A helical minibinder against an Actinomycetota PIN domain

The starting design was an 89-residue minibinder that laid its first and third helices against a PIN domain from Actinomycetota.

Target sequence: MRSIVLDNEAVQALTDARSPKHRVVVAHLAGVVARRRRGRVVEVVVPTAVRVEAGWDRTTPSAAAINRFGVLDYVLDSPCADLAARIQSATSTGVADAHIGATVRSLSSSEIVVLTSDPTDIAAVCSPSPVTIINL

Starting binder sequence: NEELREFAEGVAYEAFRVLMDPNPPDGELVQRLKRKIEEVFEELKRAAYRKIRRRGKGARTELDAILFTYDVFEELMAEIEEILARLEQ

This is the structural model for those sequences.
């Protein structure tokens, strides 16, 4: 199973067609569509702290198409918050980046990809977990 | 390398639109898309070979991104070829 994790800028780019990075994020989702049409399991995941920082409200009418596509929340629950706090302490990153790291370390997927505009910070919070980091 | 990125992004966006459209696609349009995907493969192979010959940490990160993009286009090509097979029947 493959999981694709979105950072703050990937979410903003996905939700706003005027974003200069909209086309590149959609381009990566084309691979997801192709895999799903072939019956393969692939998840697109957003850590909930990332949604907050990006300002993405799923309840608005403008979110309907993306909700249909199936971007899944990874919730910042108590165990995840403990892990994210340790990551934040060790890396001096923000809450959203720490939540990305905690998500990557918690996912059971055999292949984890992070779409990000800040590969250095993402590499730091995800280390030493194996992850493919795609710079947008 | 920015030119390759922009070209690949445009091709993948075009493929996304074809895959998400509930209507059967035009066969000529799908054949043109296949040729563009083939061109992306050739450009990605050349870029990967250049990064393999360089052994810096930055070159390794870029190689991983090239290989992931190649994997994306392999999935797109497989789906496009299935569509073409159905249109020929």
């Amino acid at each position: 199973m493959r999981s694709i994790v979105l950072d703050n800028e990937a979410v903003q780019a996905l939700t706003d067609a005027r974003s200069p990075k909209h086309r590149v994020v959609v381009a990566h989702l084309a691979g997801v569509v192709a895999r799903r049409r072939r019956g393969r399991v692939v998840e697109v995941v957003v850590p909930t702290a990332v949604r907050v920082e990006a300002g993405w409200d799923r309840t608005t009418p403008s979110a309907a198409a993306i909700n249909r596509f199936g971007v899944l929340d990874y919730v910042l629950d108590s165990p995840c918050a403990d892990l994210a706090a340790r990551i934040q302490s060790a890396t001096s990153t923000g809450v959203a980046d720490a939540h990305i790291g905690a998500t990557v370390r918690s996912l059971s997927s055999s292949e984890i990809v992070v779409l990000t505009s800040d590969p250095t910070d993402i590499a730091a919070v995800c280390s030493p977990s194996p992850v493919t980091i795609i710079n947008l | 390398n920015e030119e390759l990125r922009e070209f690949a992004e445009g091709v993948a966006y075009e493929a996304f639109r074809v895959l998400m459209d509930p209507n059967p696609p035009d066969g000529e349009l799908v054949q043109r898309l296949k040729r563009k995907i083939e061109e992306v493969f050739e450009e990605l192979k050349r870029a990967a070979y250049r990064k393999i010959r360089r052994r810096g940490k930055g070159a390794r990160t870029e190689l991983d991104a090239i290989l992931f993009t190649y994997d994306v286009f392999e999935e797109l090509m497989a789906e496009i070829e299935e569509i073409l097979a159905r249109l020929e029947q």

Every structure and outcome described here came from computation, so the comparisons reflect predicted interfaces and not measured affinities.

On binder helix 1, A12, Y13, F16, L19 and M20 covered a largely nonpolar helical face of the target that included V26, A27, A30 and V33. On binder helix 3, F68 reached target strand residues V113 and I134, while D71, E75 and E79 formed salt bridges with target arginines. This design was the first reference, and each new design was built from, and compared with, the reference of the moment.

The R5->E variant, changed in helix 1, was predicted to bind the target about as well as the reference. Binder R5 had rested against target L136 and hydrogen-bonded to its backbone, whereas glutamate found no lasting partner. Those contacts apparently contributed little, and R5 stayed.

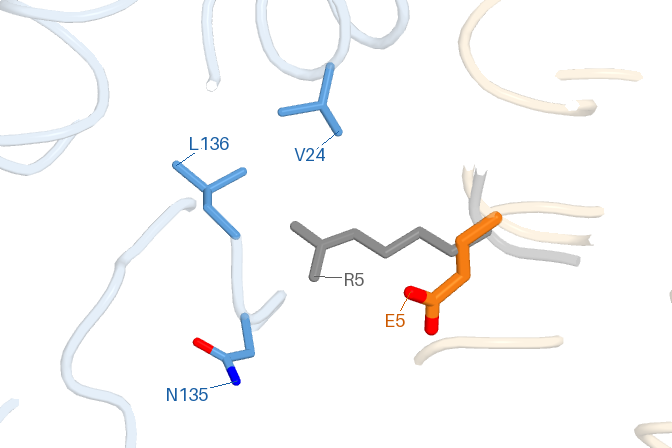
R5->E is shown near target V24, N135 and L136, with the old side chain in gray, the new one in orange and the target's residues in blue. Dashes in these pictures mark polar contacts in a single prediction; the text counts only contacts that most of the models share.

Following E75->D in helix 3, the complex showed greatly improved predicted binding. Glutamate had formed salt bridges with target R35 and R40. Aspartate kept R35, paired with R38 in place of R40, and also touched target A34. It carries the same charge on a shorter side chain, which probably suited the close approach of the target helix, even though binder E79 lost its salt bridge to target R37. This design became the reference.

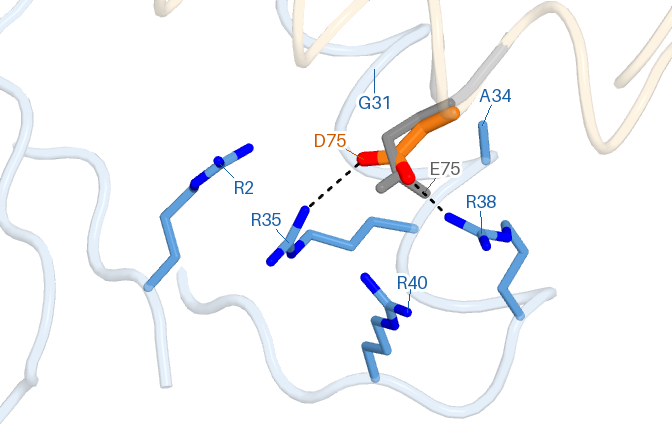
E75->D is shown among target A34, R35, R38 and R40.

What L76->W did to this binder was to lower its predicted affinity sharply. Leucine on helix 3 had sat against target A30, but with tryptophan the binder could not be placed reliably. An opposing alanine lets helices come close, so the indole ring may simply have lacked room. The change was discarded.

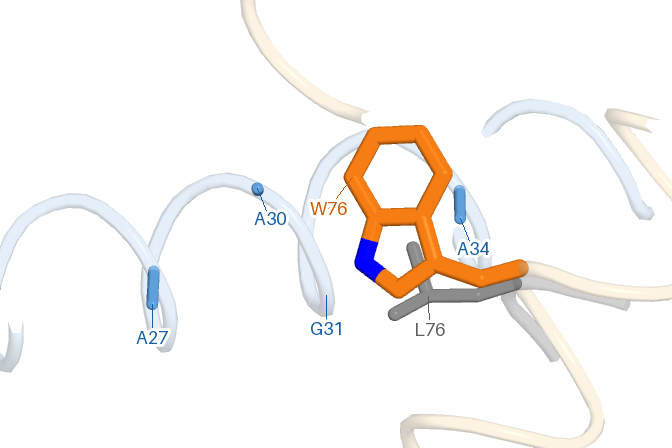
L76->W is shown opposite target A27, A30, G31 and A34.

Set against the reference, the A65->L variant was predicted to bind far more weakly. Alanine on helix 3 had only grazed target strand residues T132, I133 and I134, and the leucine design had no dependable bound structure. Light contact did not necessarily mean there was space to fill, and A65 was retained.

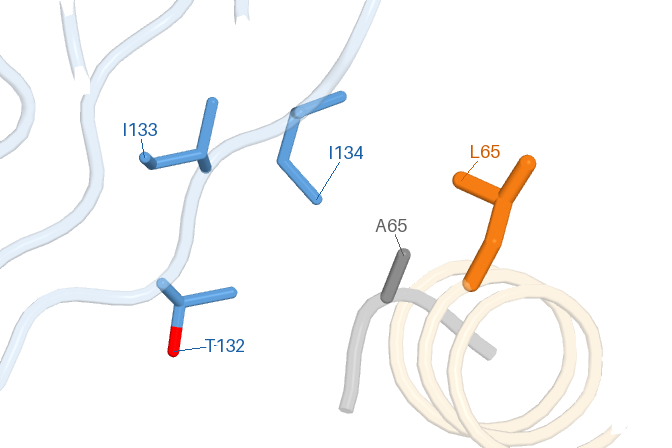
A65->L is shown beside target T132, I133 and I134.

For D71->S in helix 3, the result was a gain in predicted binding over the reference. Aspartate had made salt bridges with target R2 and R35, but it also lay near the negative charge of target E111. Serine hydrogen-bonded to R2, and binder F68 picked up contact with target H28. Relief of repulsion plausibly outweighed the lost salt bridges. The design, carrying S71 and D75, became the reference.

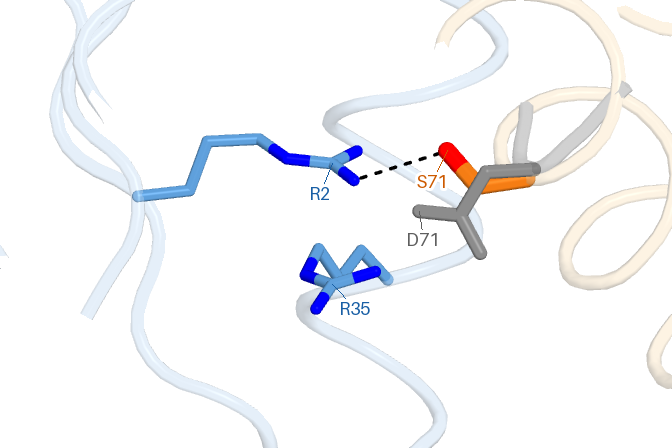
D71->S is shown with target R2 and R35.

The A78->I variant was expected to bind about as well as the reference. Both side chains leaned on target R38 from helix 3. Binder helix 1 gained some contact with target A27 and V33, while binder D75 lost touch with target A34. The position seemed to accept extra bulk without profiting from it, so A78 remained.

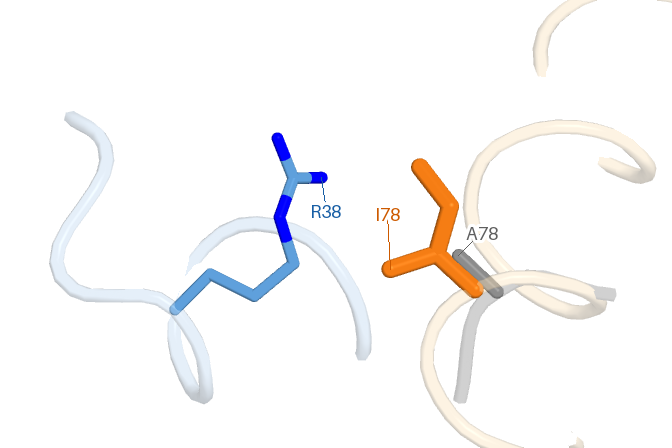
A78->I is shown next to target R38.

Following S71->A, modelled binding was severely impaired. Alanine lacks the hydroxyl through which serine had bonded to target R2, and no trustworthy complex emerged. Since aspartate and serine had both engaged that arginine, the position appeared to need a hydrogen-bond acceptor, and being small and neutral was not enough. The reference kept S71.

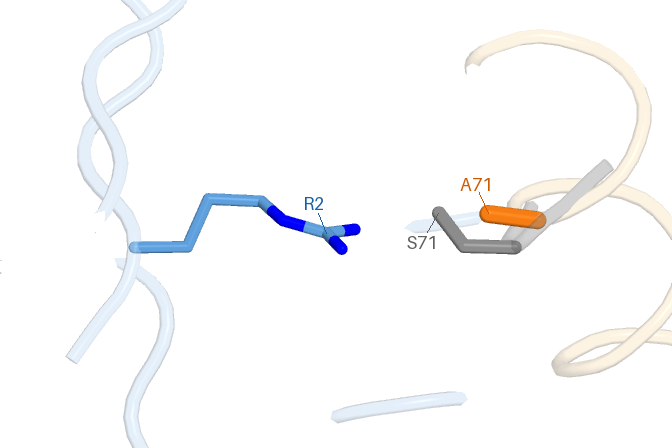
S71->A is shown facing target R2.

The effect of L19->D in helix 1 was a steep fall in predicted affinity. The backbone of L19 had accepted a hydrogen bond from target R37, and the variant found no convincing position on the target. An acid near an arginine might look attractive, but that bond needed no side-chain charge. One possible reason for the loss was the cost of bringing a carboxylate near nonpolar target A30 and A34. L19 stayed.

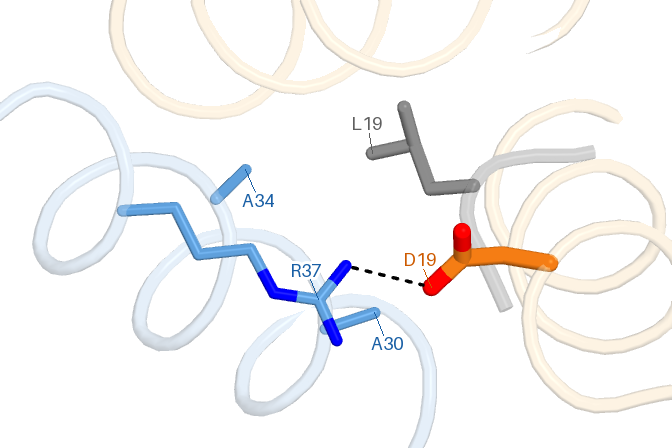
L19->D is shown near target A30, A34 and R37.

Compared with the reference, the A12->V variant was computed to bind much more weakly. Binder A12 on helix 1 had lain directly against target A27, and with valine the binding arrangement became uncertain. Facing alanines suggest a tight junction, where even a modest branched side chain could push the helices apart. The change was dropped.

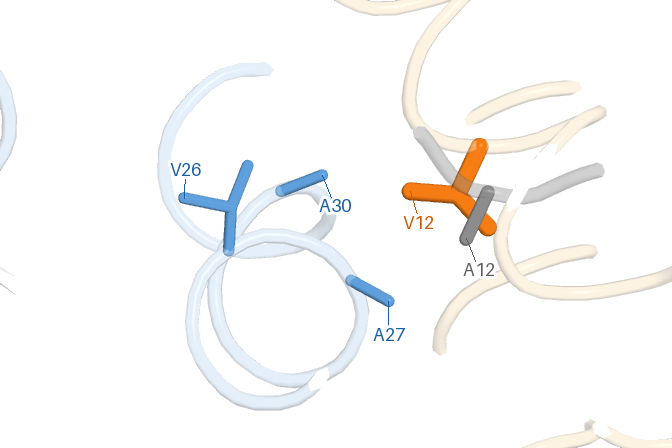
A12->V is shown opposite target V26, A27 and A30.

When binder F68->R was examined, the result was a large loss of predicted binding. The phenyl ring on helix 3 had nestled among target R2, H28, V113 and I134, whereas the arginine design could not be positioned with any certainty. A positive charge probably suited neither the nonpolar strand residues nor the neighbouring target R2. Phenylalanine was kept.

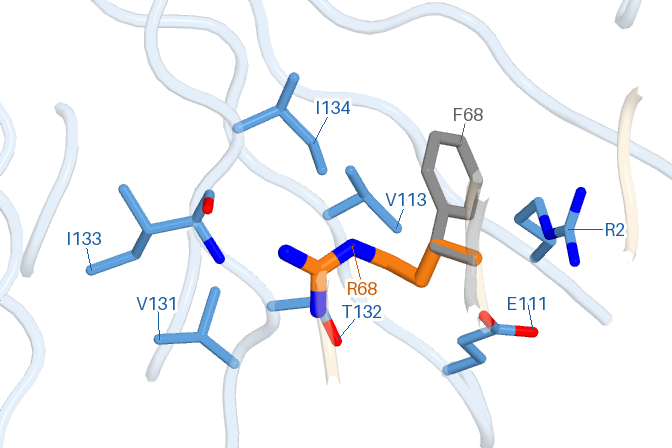
Binder F68->R is shown laid onto the earlier design's pose, near target R2, E111, V113 and I134.

The F68->L/E79->Q variant was predicted to bind less avidly than the reference. Leucine still met target R2, V113 and I134, but it exchanged target H28 for T132. Glutamine lay against target A34 and R37 just as glutamate had. The altered contacts pointed toward the missing ring, although removing a negative charge near target R37 could also have mattered. Neither change was carried forward.

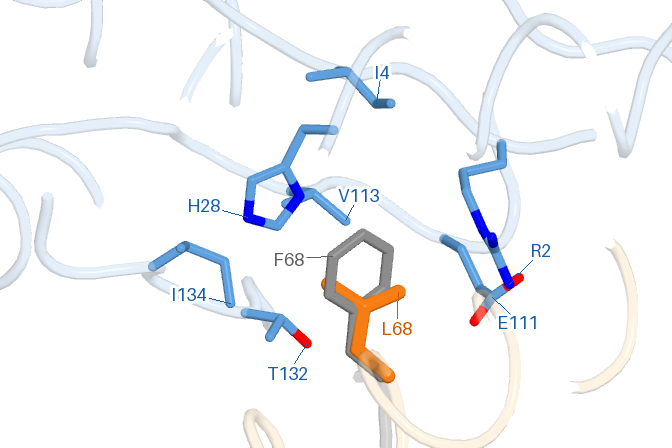
Binder F68->L is shown among target R2, H28, V113, T132 and I134.

Following R5->W/L19->N, the complex showed badly impaired predicted binding. In the reference, binder R5 had hydrogen-bonded to the backbone of target N135 and L136, and the backbone of binder L19 to target R37. The variant gave no reliable structure to compare. A polar residue at position 19 recalled the aspartate design, but the bulky tryptophan could not be excluded as a cause. Both changes were set aside.

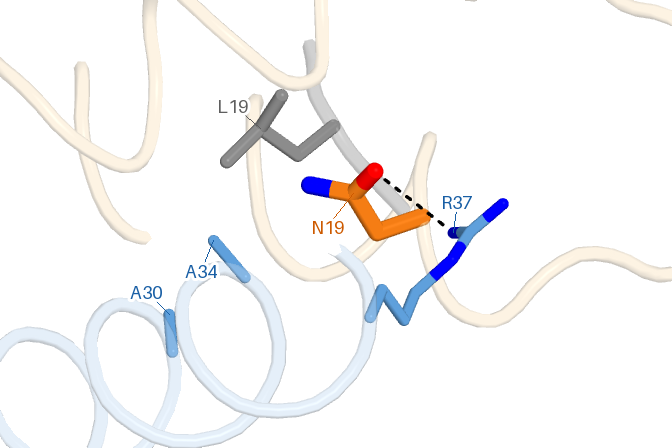
L19->N is shown beside target A30, A34 and R37.

What A15->L/D75->E did was to reduce expected affinity greatly. Binder A15 had no persistent target contact, while D75 had touched target A34 and formed salt bridges with target R35 and R38. The variant's placement was unresolved. Restoring glutamate undid an earlier large gain, yet the starting design had held a defined position with E75, so the added bulk in helix 1 may have contributed. The reference stood.

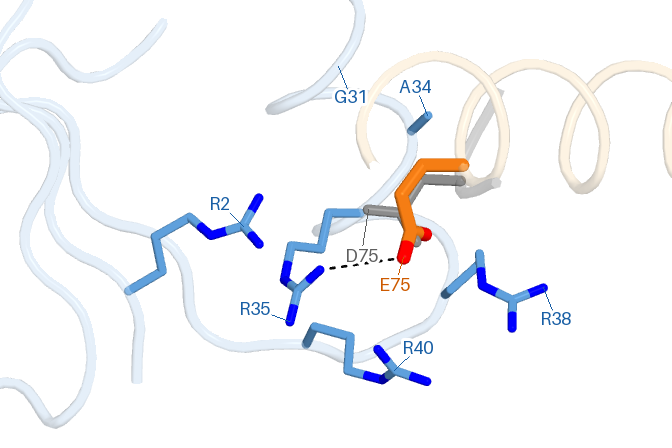
D75->E is shown with target A34, R35, R38 and R40.

Against the reference, the A12->Y/V72->H variant was modelled as a far weaker binder. Binder A12 had met target A27, and binder V72 on helix 3 had just brushed target G31. No credible complex formed with the larger residues. Both rings were introduced opposite very small target residues, so crowding was plausible at either site, though only position 12 had been tested alone. Neither was kept.

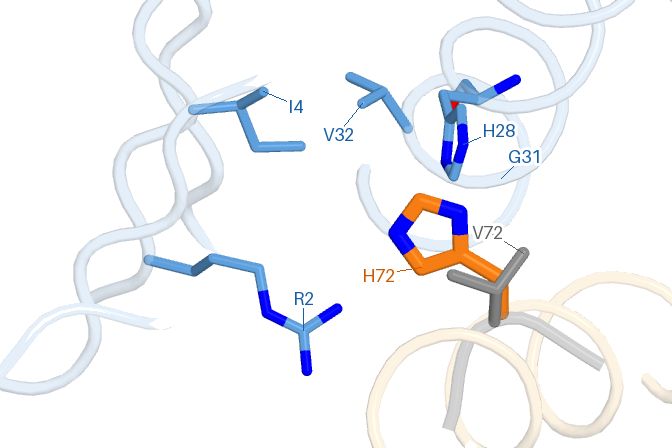
V72->H is shown near target H28, G31 and V32.

For binder T69->R in helix 3, the result was a gain in computed binding over the reference. Threonine had made no sustained contact, but the longer arginine reached target H28 and hydrogen-bonded to it. Binder E9 also gained contact with target A27, and binder F16 and L19 with target V33, while D75 drew away from target A34. Similar shifts had brought no benefit with A78->I, which made the new hydrogen bond the likelier explanation. This design became the reference.

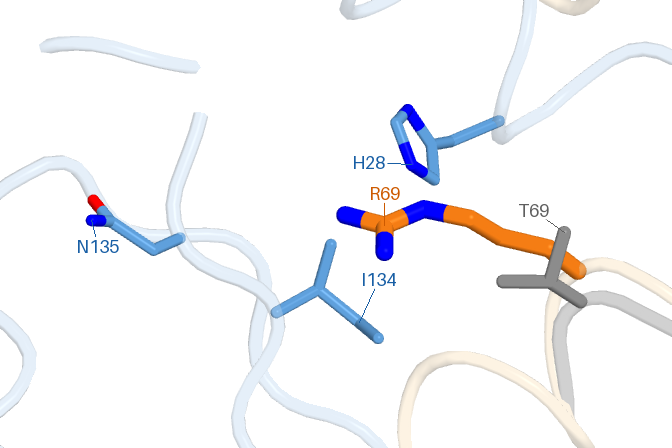
Binder T69->R is shown with target H28, I134 and N135.

The F68->I variant was predicted to bind far less avidly than the reference. Phenylalanine had contacted target R2, I4, H28, V113 and I134. Isoleucine kept V113 and I134 but traded the others for E111 and T132. Binder R69 also lost its hydrogen bond to target H28, and helix 1 lost some packing. A shorter, branched side chain seemed unable to span the target's strands and helix as the ring had. Binder F68 stayed.

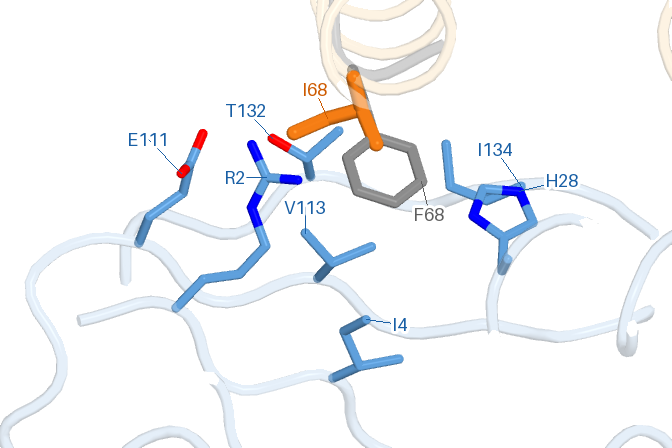
Binder F68->I is shown among target R2, I4, H28, V113 and I134.

Following E9->N/F16->Y in helix 1, the complex showed improved predicted binding. Asparagine kept glutamate's contact with target A27 but left target V24. Tyrosine preserved the ring's packing against target V26, A30, V33 and F69, and added a hydrogen bond to target R68. Elsewhere, target R37 lost both a salt bridge with binder E79 and an unfavorable approach by binder R86. The new hydroxyl offered a plausible explanation, but neither change was tested alone. Both entered the reference.

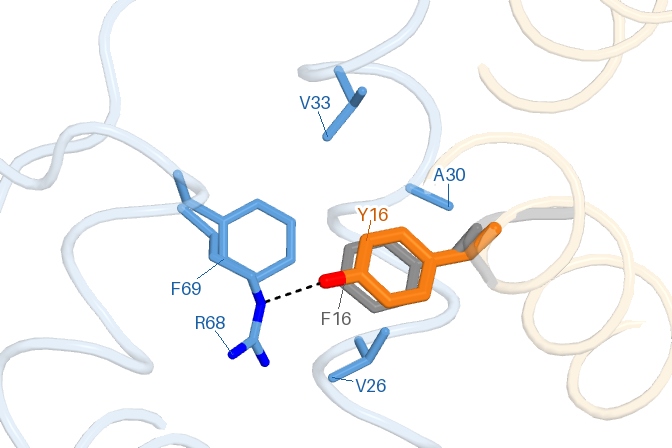
F16->Y is shown against target V26, A30, V33, R68 and F69.

The effect of D64->S in helix 3 was to leave predicted affinity essentially unchanged. Aspartate and serine both rested on target T132, suggesting that this contact did not depend on charge. D64 was retained.

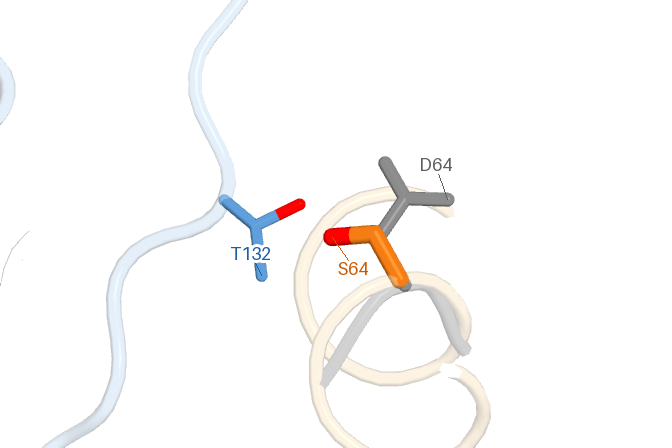
D64->S is shown beside target T132.

The best design overall carried E9->N/F16->Y/T69->R/D71->S/E75->D. It was predicted to bind far better than the starting design, and its interface was modelled with confidence.

Final binder sequence: NEELREFANGVAYEAYRVLMDPNPPDGELVQRLKRKIEEVFEELKRAAYRKIRRRGKGARTELDAILFRYSVFEDLMAEIEEILARLEQ

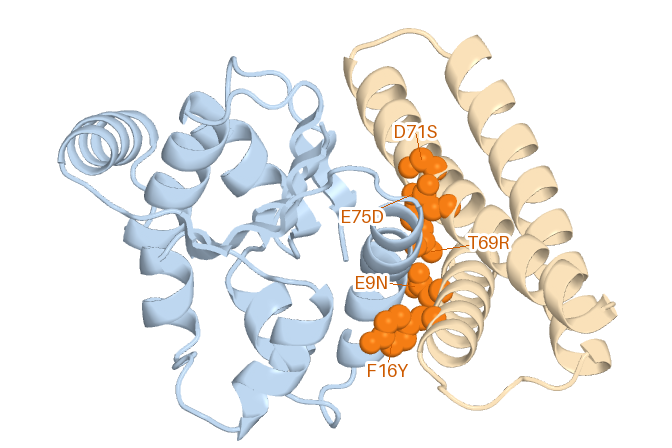
The whole final complex is shown with the target in pale blue, the binder in pale orange and the side chains that differ from the start as orange spheres.

Taken together, the predictions favored a close nonpolar fit bordered by well-placed polar groups. Aromatic rings suited binder position 68, against target R2, I4, V113 and I134, and binder position 16, across the target helix, where tyrosine was favored in combination with N9. Around them, the preferred binder residues were alanine at 12 and 65 and leucine at 19 and 76. For polar contacts, the predictions favored a short acid at 75 toward target R35, a neutral hydrogen-bond acceptor at 71 toward target R2, and an arginine at 69 long enough to reach target H28.

The predictions argued against added bulk at binder positions 12, 65 and 76, an acid at 19, alanine at 71, and replacement of the ring at 68. The single changes at binder positions 5, 64 and 78 made little difference. Although this target surface was rich in arginine, predicted binding seemed to depend more on the reach and placement of each side chain than on the amount of negative charge the binder offered.